# Nanobody mutants against a Pseudomonas DUF4406 protein

The target is a DUF4406 domain-containing protein from *Pseudomonas*.

Target sequence: MSKSNVTSAERAVLLTDDRANRVYIAGPMSGLPEFNFPAFHAMAATMRAEGWHVENPAEHGHVDGAEWADYLRFDIGRLSTCEAIMLLPGWSRSRGARLEVHIAKEIGMRMLLADGAEPVVFQEAA

Starting nanobody, numbered sequentially along the chain: QVQLQESGGGLVQAGGSLRLSCTTSGRLSDNSAISWFRQAPGEEREFVGAISWDGTITYYADSVKGRFTISRDNAKNTFYLQMNSLKTEDTAVYYCAASKGSGGRPILRRELYWGQGTQVTVSS

A model of the two together, with the target as the first chain:
């Protein structure tokens, strides 16, 4: 076993169907009643019943001393394990959700829109 | 085309029980789910619970946990919402919804098929 035999096979394995059924929920939290957690939890419940593995940031909990950027770092990590992003109404007015959508677009995730969610604008070819 | 029809609503005294039915027609994919929602006058629609296609996994809103149960009758494409220990706060129009299967496109608006609703009124 040598170090030279691994790199391409390891990268192929990293491109795995394990992400195919994983979804991250993005939407506004701050400034909304109950941090909009009821909307996140309802979407997570319905999608889990559909068989999705759901990353729901409303379930991540409070961490003493953590600031907005710390939560975002963690959420970006969880986002990167998903192949789909579910956009709740109001996502386009949330700084964090807009960043998550930008990342999702750049890494080619499937975009799913909840009822009432603002559309995602891609570059348009004229 | 999936069509949903709720039935079984009515007037019931607080503390009583009621069972709602959601009958589906048309074909749903194996990764579909059935969800129950409710809406009181002047309020937004509220999630009640959901059940997986094969009936083995359920989720409930905190407000109904321990009182409501969702189940499936595989032979009839019918799903049930059993409501026990009813409270006046449970008064609402109840809707069932079914998820569409994936469209396979990069952007997919998630669409639910909705029933017309059935009224549940809980009197004190």
């Amino acid at each position: 076993m040598s170090k030279s035999n691994v790199t391409s096979a390891e990268r192929a394995v990293l491109l795995t169907d394990d992400r195919a059924n994983r979804v991250y929920i993005a939407g506004p939290m701050s400034g909304l009643p109950e941090f909009n957690f009821p909307a996140f939890h309802a979407m997570a419940a319905t999608m889990r019943a559909e068989g999705w593995h759901v990353e729901n940031p409303a379930e991540h909990g409070h961490v003493d001393g953590a600031e907005w950027a710390d939560y975002l770092r963690f959420d970006i990590g969880r986002l990167s394990t998903c192949e789909a992003i579910m956009l709740l109404p109001g996502w386009s007015r949330s700084r964090g959700a807009r960043l998550e959508v930008h990342i999702a677009k750049e890494i080619g995730m499937r975009m799913l829109l909840a009822d009432g969610a603002e559309p995602v604008v891609f570059q348009e070819a004229a | 085309q999936v069509q949903l029809q709720e039935s079984g609503g009515g007037l019931v005294q607080a503390g009583g029980s009621l069972r709602l039915s959601c009958t589906t027609s048309g074909r749903l994919s194996d990764n579909s789910a059935i969800s129950w929602f409710r809406q009181a006058p002047g309020e937004e629609r509220e999630f009640v619970g959901a059940i997986s296609w094969d009936g083995t996994i359920t989720y409930y809103a905190d407000s109904v946990k321990g009182r409501f149960t969702i189940s499936r009758d595989n032979a009839k494409n019918t799903f049930y919402l059993q409501m026990n220990s009813l409270k006046t706060e449970d008064t609402a129009v109840y809707y069932c919804a079914a998820s569409k299967g994936s469209g396979g496109r990069p952007i997919l608006r998630r669409e639910l098929y909705w029933g017309q609703g059935t009224q549940v009124t809980v009197s004190s």

All structures and effects on binding described here are computed predictions, not measurements.

## 1. Mutant S102T

In the starting design, the first parent, S102 of CDR3 forms a hydrogen bond with target R110. S102T leaves the modelled interaction about as strong as before and is not kept. The threonine only grazes target R110, which suggests that the bond contributes little.

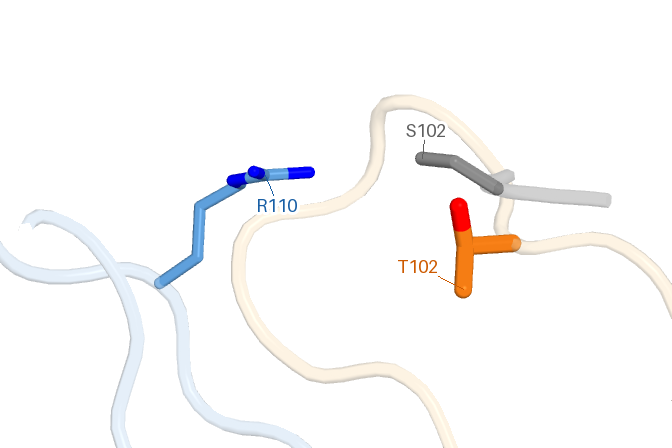
S102T beside target R110, with the old side chain in gray, the new one in orange and the target in blue. The close-ups each come from a single predicted structure, whose polar contacts are dashed; the discussion ignores those that don't recur across predictions.

## 2. Mutant R109L

R109L replaces a CDR3 arginine that lies against target L113 and hydrogen-bonds to the backbone of target A114 and A117. The mutation is expected to hurt, so the parent stays. The mutant cannot be placed reliably on the target, but a plausible cause is that leucine has no side-chain donor for those bonds.

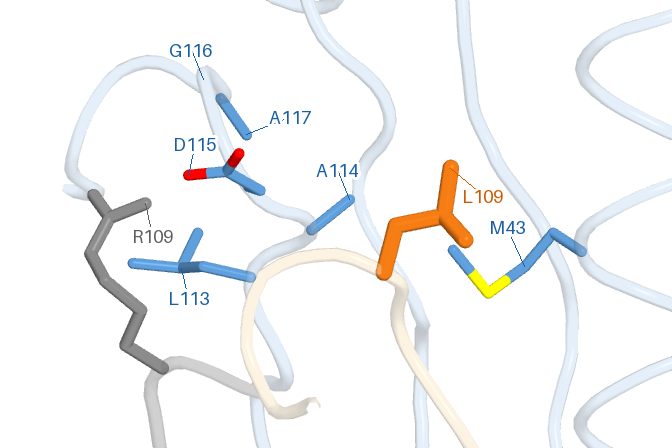
R109L overlaid on the parent's pose, with target M43, L113 and A114 to A117.

## 3. Mutant R110P

Binder R110, in CDR3, contacts target M43 and M86, forms a salt bridge with target E50 and pairs its backbone with that of target L113. With R110P the modelled interaction gets weaker, and arginine is retained. No dependable pose emerges, though proline lacks both the charge for the salt bridge and a backbone NH for pairing.

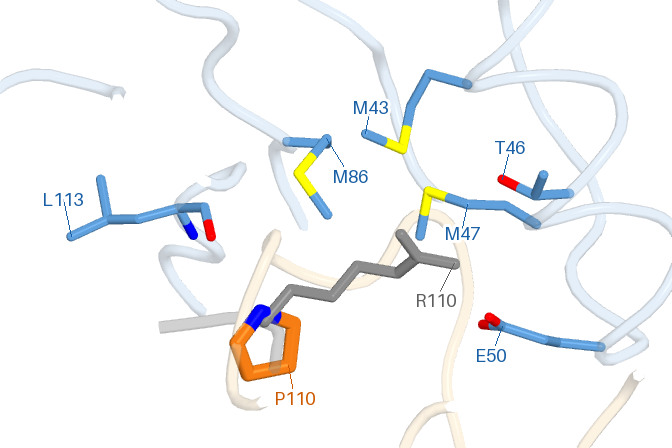
R110P overlaid on the parent's pose, with target M43, T46, M47, E50, M86 and L113.

## 4. Mutant A50Y

A50Y puts an aromatic ring in CDR2, where alanine rests on T46 of a target helix. This is expected to hurt and is set aside. The tyrosine's contacts are unknown because the pose is uncertain, but the space against the helix may be too tight for it.

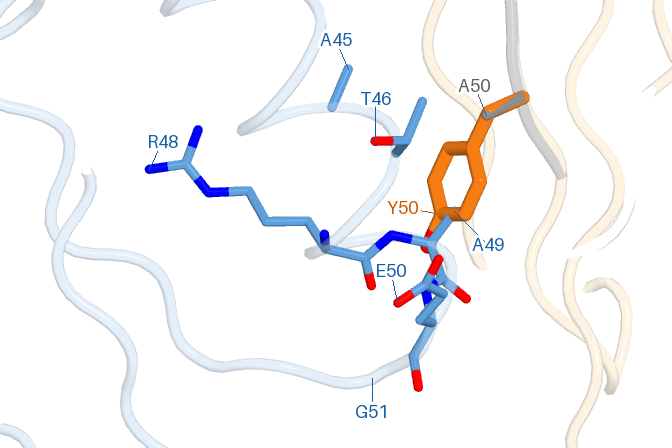
A50Y overlaid on the parent's pose, with target A45, T46 and R48 to G51.

## 5. Mutant S35N

S35N lengthens a CDR1 side chain that scarcely reaches target T46. Predicted binding is essentially unchanged, and the parent stands. The asparagine hydrogen-bonds to T46, while binder F47 loses its contact with that residue and binder S102 its bond to target R110. The gain and losses may cancel.

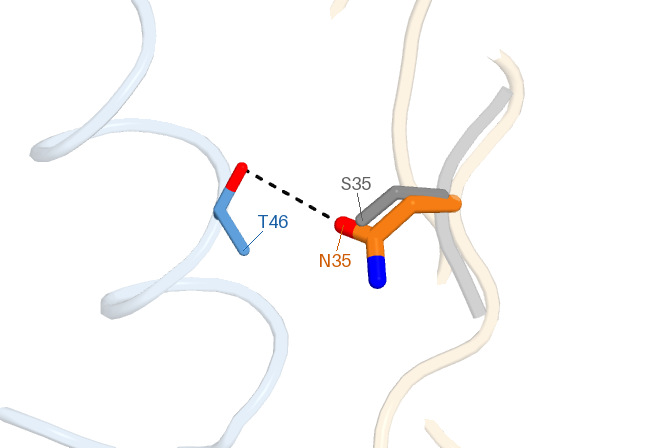
S35N beside target T46.

## 6. Mutant P106R

P106R alters a CDR3 residue whose backbone hydrogen-bonds to that of target M111. The modelled interaction gets much stronger, and this mutant becomes the parent.

The arginine preserves the bond to M111, adds hydrogen bonds to the backbone of target K105 and M109, and lies against target G108 and F122. Binder S102 loses its bond to target R110. The target passes from helix to loop here, and such places often expose carbonyl oxygens. Arginine probably suits the site because it can donate to these while its long stem supplies packing.

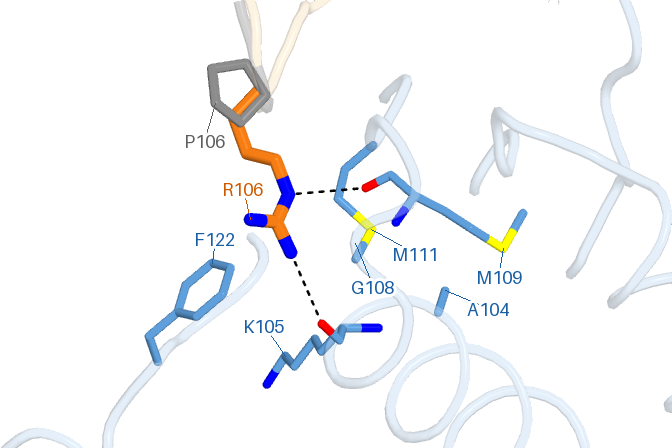
P106R among target A104, K105, G108, M109, M111 and F122.

## 7. Mutant R110S

In the new parent, binder R110 hydrogen-bonds to target T46 and still engages target E50, M86 and L113. R110S is expected to hurt severely and is not carried forward. The mutant has no trustworthy pose, but a short, neutral serine presumably cannot replace either the salt bridge or the packing.

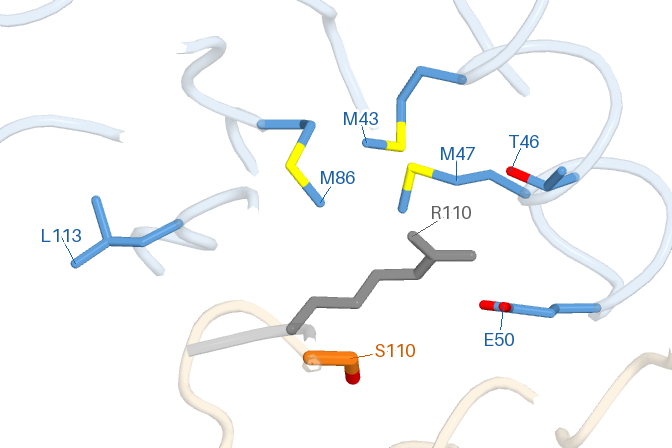
R110S overlaid on the parent's pose, with target M43, T46, M47, E50, M86 and L113.

## 8. Mutant R110F

R110F exchanges the same arginine, with its polar links to target T46 and E50, for a large nonpolar residue. The modelled interaction gets far weaker, so arginine stays.

The phenylalanine sits against target M86 and L112 and makes backbone hydrogen bonds with target L113 and D115, but both side-chain polar links are gone. Target T46 gains a bond from binder S35 and loses contact with binder F47 and A50. Bulk and backbone pairing thus seem insufficient, which points to arginine's charge and hydrogen bonding as the important features.

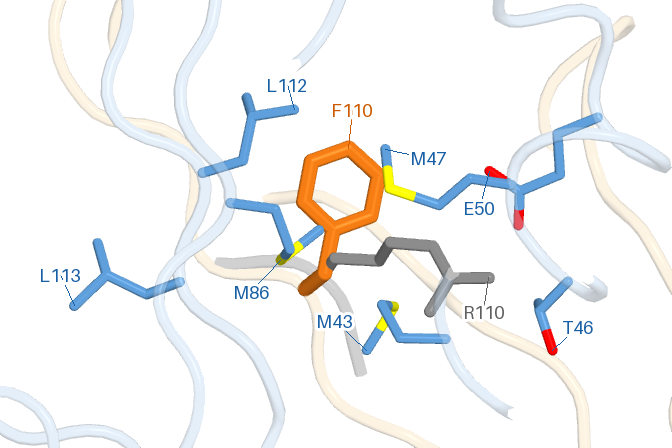
R110F among target M43, T46, M47, E50, M86, L112 and L113.

## 9. Mutant I57R

I57R changes a CDR2 residue that has no consistent contact with the target. It is expected to help, and it joins P106R in the parent. The arginine hydrogen-bonds to the backbone of target R48 and A49, and the backbone of binder L112 gains a bond to target D115. As at position 106, the benefit may come from reaching carbonyls near the end of a helix.

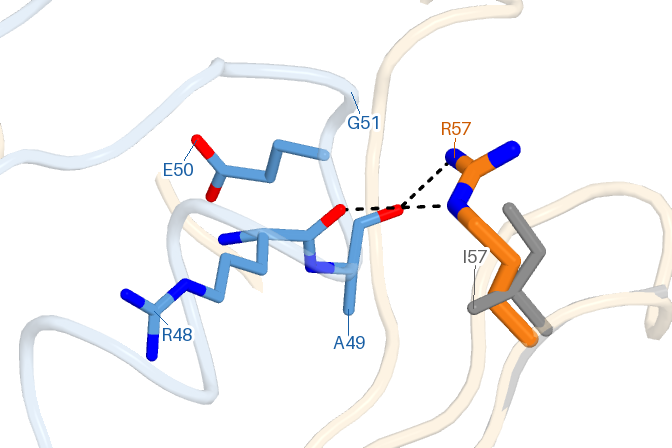
I57R beside target R48, A49, E50 and G51.

## 10. Mutant R105G

R105G removes a CDR3 side chain that only brushes target R110. The modelled interaction holds about steady, and the mutation is not adopted. Glycine is equally peripheral. Binder R109 gains a bond to the backbone of target A117, perhaps offsetting the loss of bonds from binder R57 to target R48 and from binder L112 to target D115.

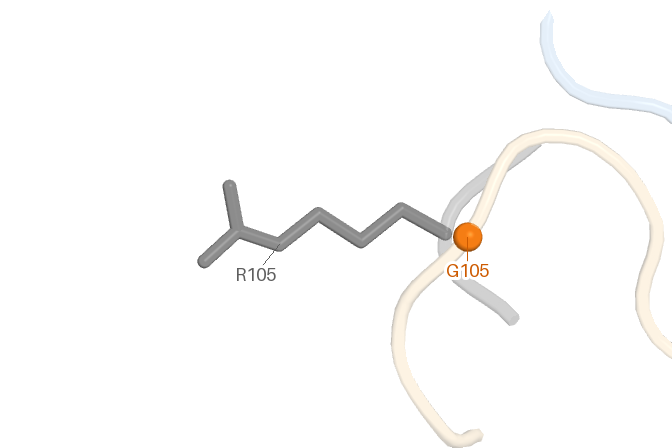
R105G, with no target residue near enough to be drawn.

## 11. Mutant S99K

Binder S99, in CDR3, hydrogen-bonds to target E50. S99K makes the modelled interaction weaker, leaving the parent in place. Despite its opposite charge, lysine merely leans on E50, with no salt bridge or hydrogen bond. Binder L112 also loses its bond to target D115, although binder R109 and R110 gain contacts with target A117 and M43, respectively. Serine's short reach probably fits E50 better.

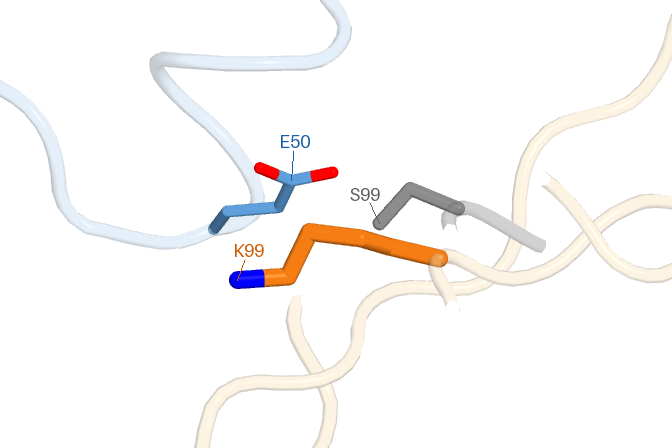
S99K beside target E50.

## 12. Mutant L108V

L108V shortens a CDR3 residue that touches target L112 and pairs its backbone with target M111 and L113. It is expected neither to help nor to hurt, and leucine remains. Valine reproduces all these contacts, consistent with a position that works largely through its backbone.

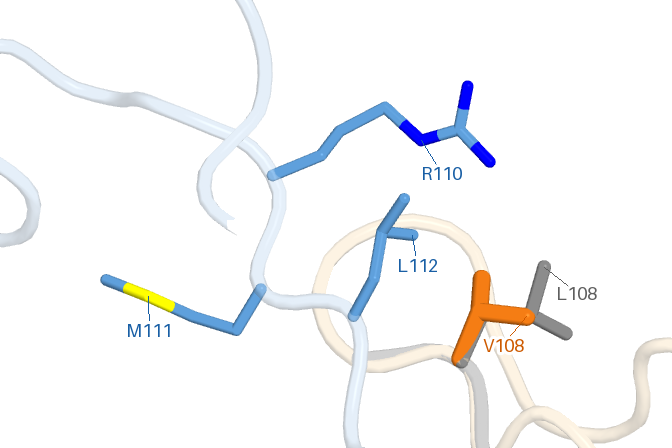
L108V beside target R110, M111 and L112.

## 13. Mutant I51L

I51L moves the branch point of a CDR2 side chain in marginal contact with target A49. The modelled interaction gets weaker, and the mutation is dropped. Leucine is just as marginal, while the bonds from binder R57 to target R48 and from binder L112 to target D115 disappear. R105G loses these too without a clear cost, so the contacts do not readily explain the result.

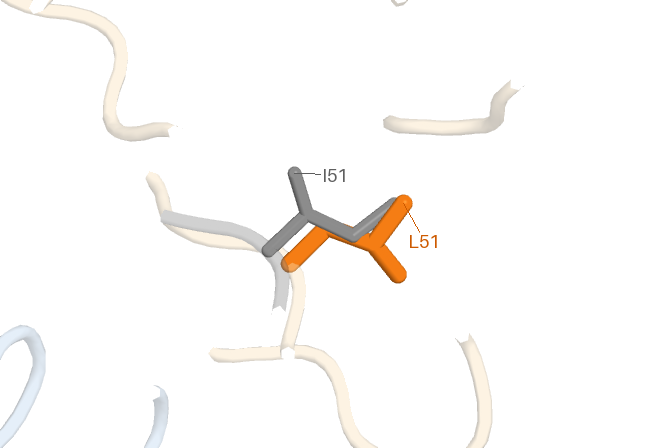
I51L, with no target residue within drawing distance.

## 14. Mutant G101I

G101I adds a hydrophobic side chain at a CDR3 position with no stable target contact. The modelled interaction gets stronger, making this mutant the parent. The isoleucine only skims target E50, W52 and L112, but binder R110 now settles against target M43 and M47, while binder R57 loses its bond to target R48. The gain may be indirect, with a less flexible loop seating binder R110 more snugly.

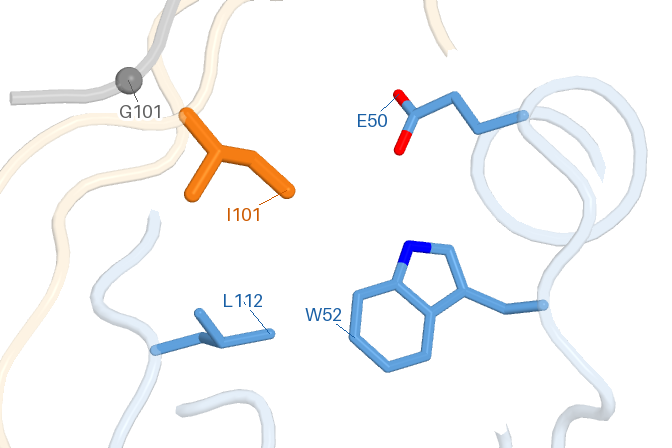
G101I near target E50, W52 and L112.

## 15. Mutant R105Q

R105Q removes the charge from a binder residue that still makes only glancing contact with target R110. No appreciable change in binding is predicted, and the parent is retained. Glutamine makes the same slight contact, suggesting, as glycine does, that this side chain matters little.

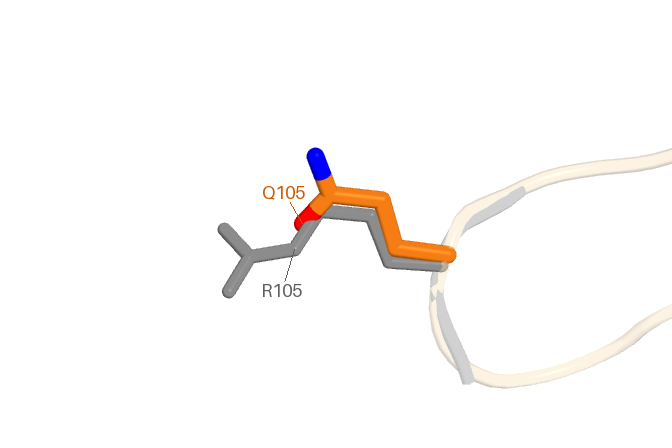
R105Q, with no target residue close enough to show.

## The best design and what the predictions favor

The best design overall is I57R/G101I/P106R, which has a confidently modelled interface and is predicted to bind far better than the start.

Final sequence: QVQLQESGGGLVQAGGSLRLSCTTSGRLSDNSAISWFRQAPGEEREFVGAISWDGTRTYYADSVKGRFTISRDNAKNTFYLQMNSLKTEDTAVYYCAASKISGGRRILRRELYWGQGTQVTVSS

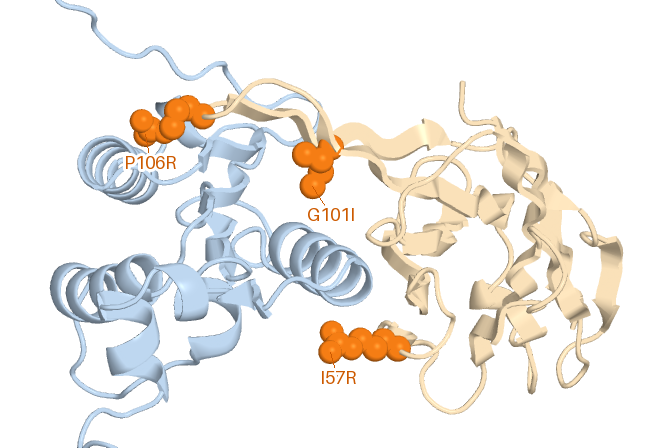
The final complex, with the target in pale blue, the binder in pale orange and the I57R/G101I/P106R side chains as orange spheres.

The predictions favor a CDR3 whose residues 106, 108 and 110 pair their backbones with target M111 and L113. Arginine is preferred at binder 106, where it reaches the target backbone and F122, and over leucine at 109, beside target L113. It is also strongly preferred at 110, where it combines a salt bridge to target E50 with packing among methionines. Binder I107 covers target L113, V120 and F122, and either leucine or valine serves at 108.

Against the target helix spanning A42 to E50, binder A33, F47, A50 and Y59 supply packing, and S99 a hydrogen bond. At the margins, the predictions favor isoleucine at binder 101 and arginine at 57, although the latter is not among the final design's steady contacts. Binder positions 35, 102 and 105 tolerate the substitutions tried. The changes to avoid are replacing arginine at 109 or 110, a bulky ring at 50, lysine at 99 and leucine at 51.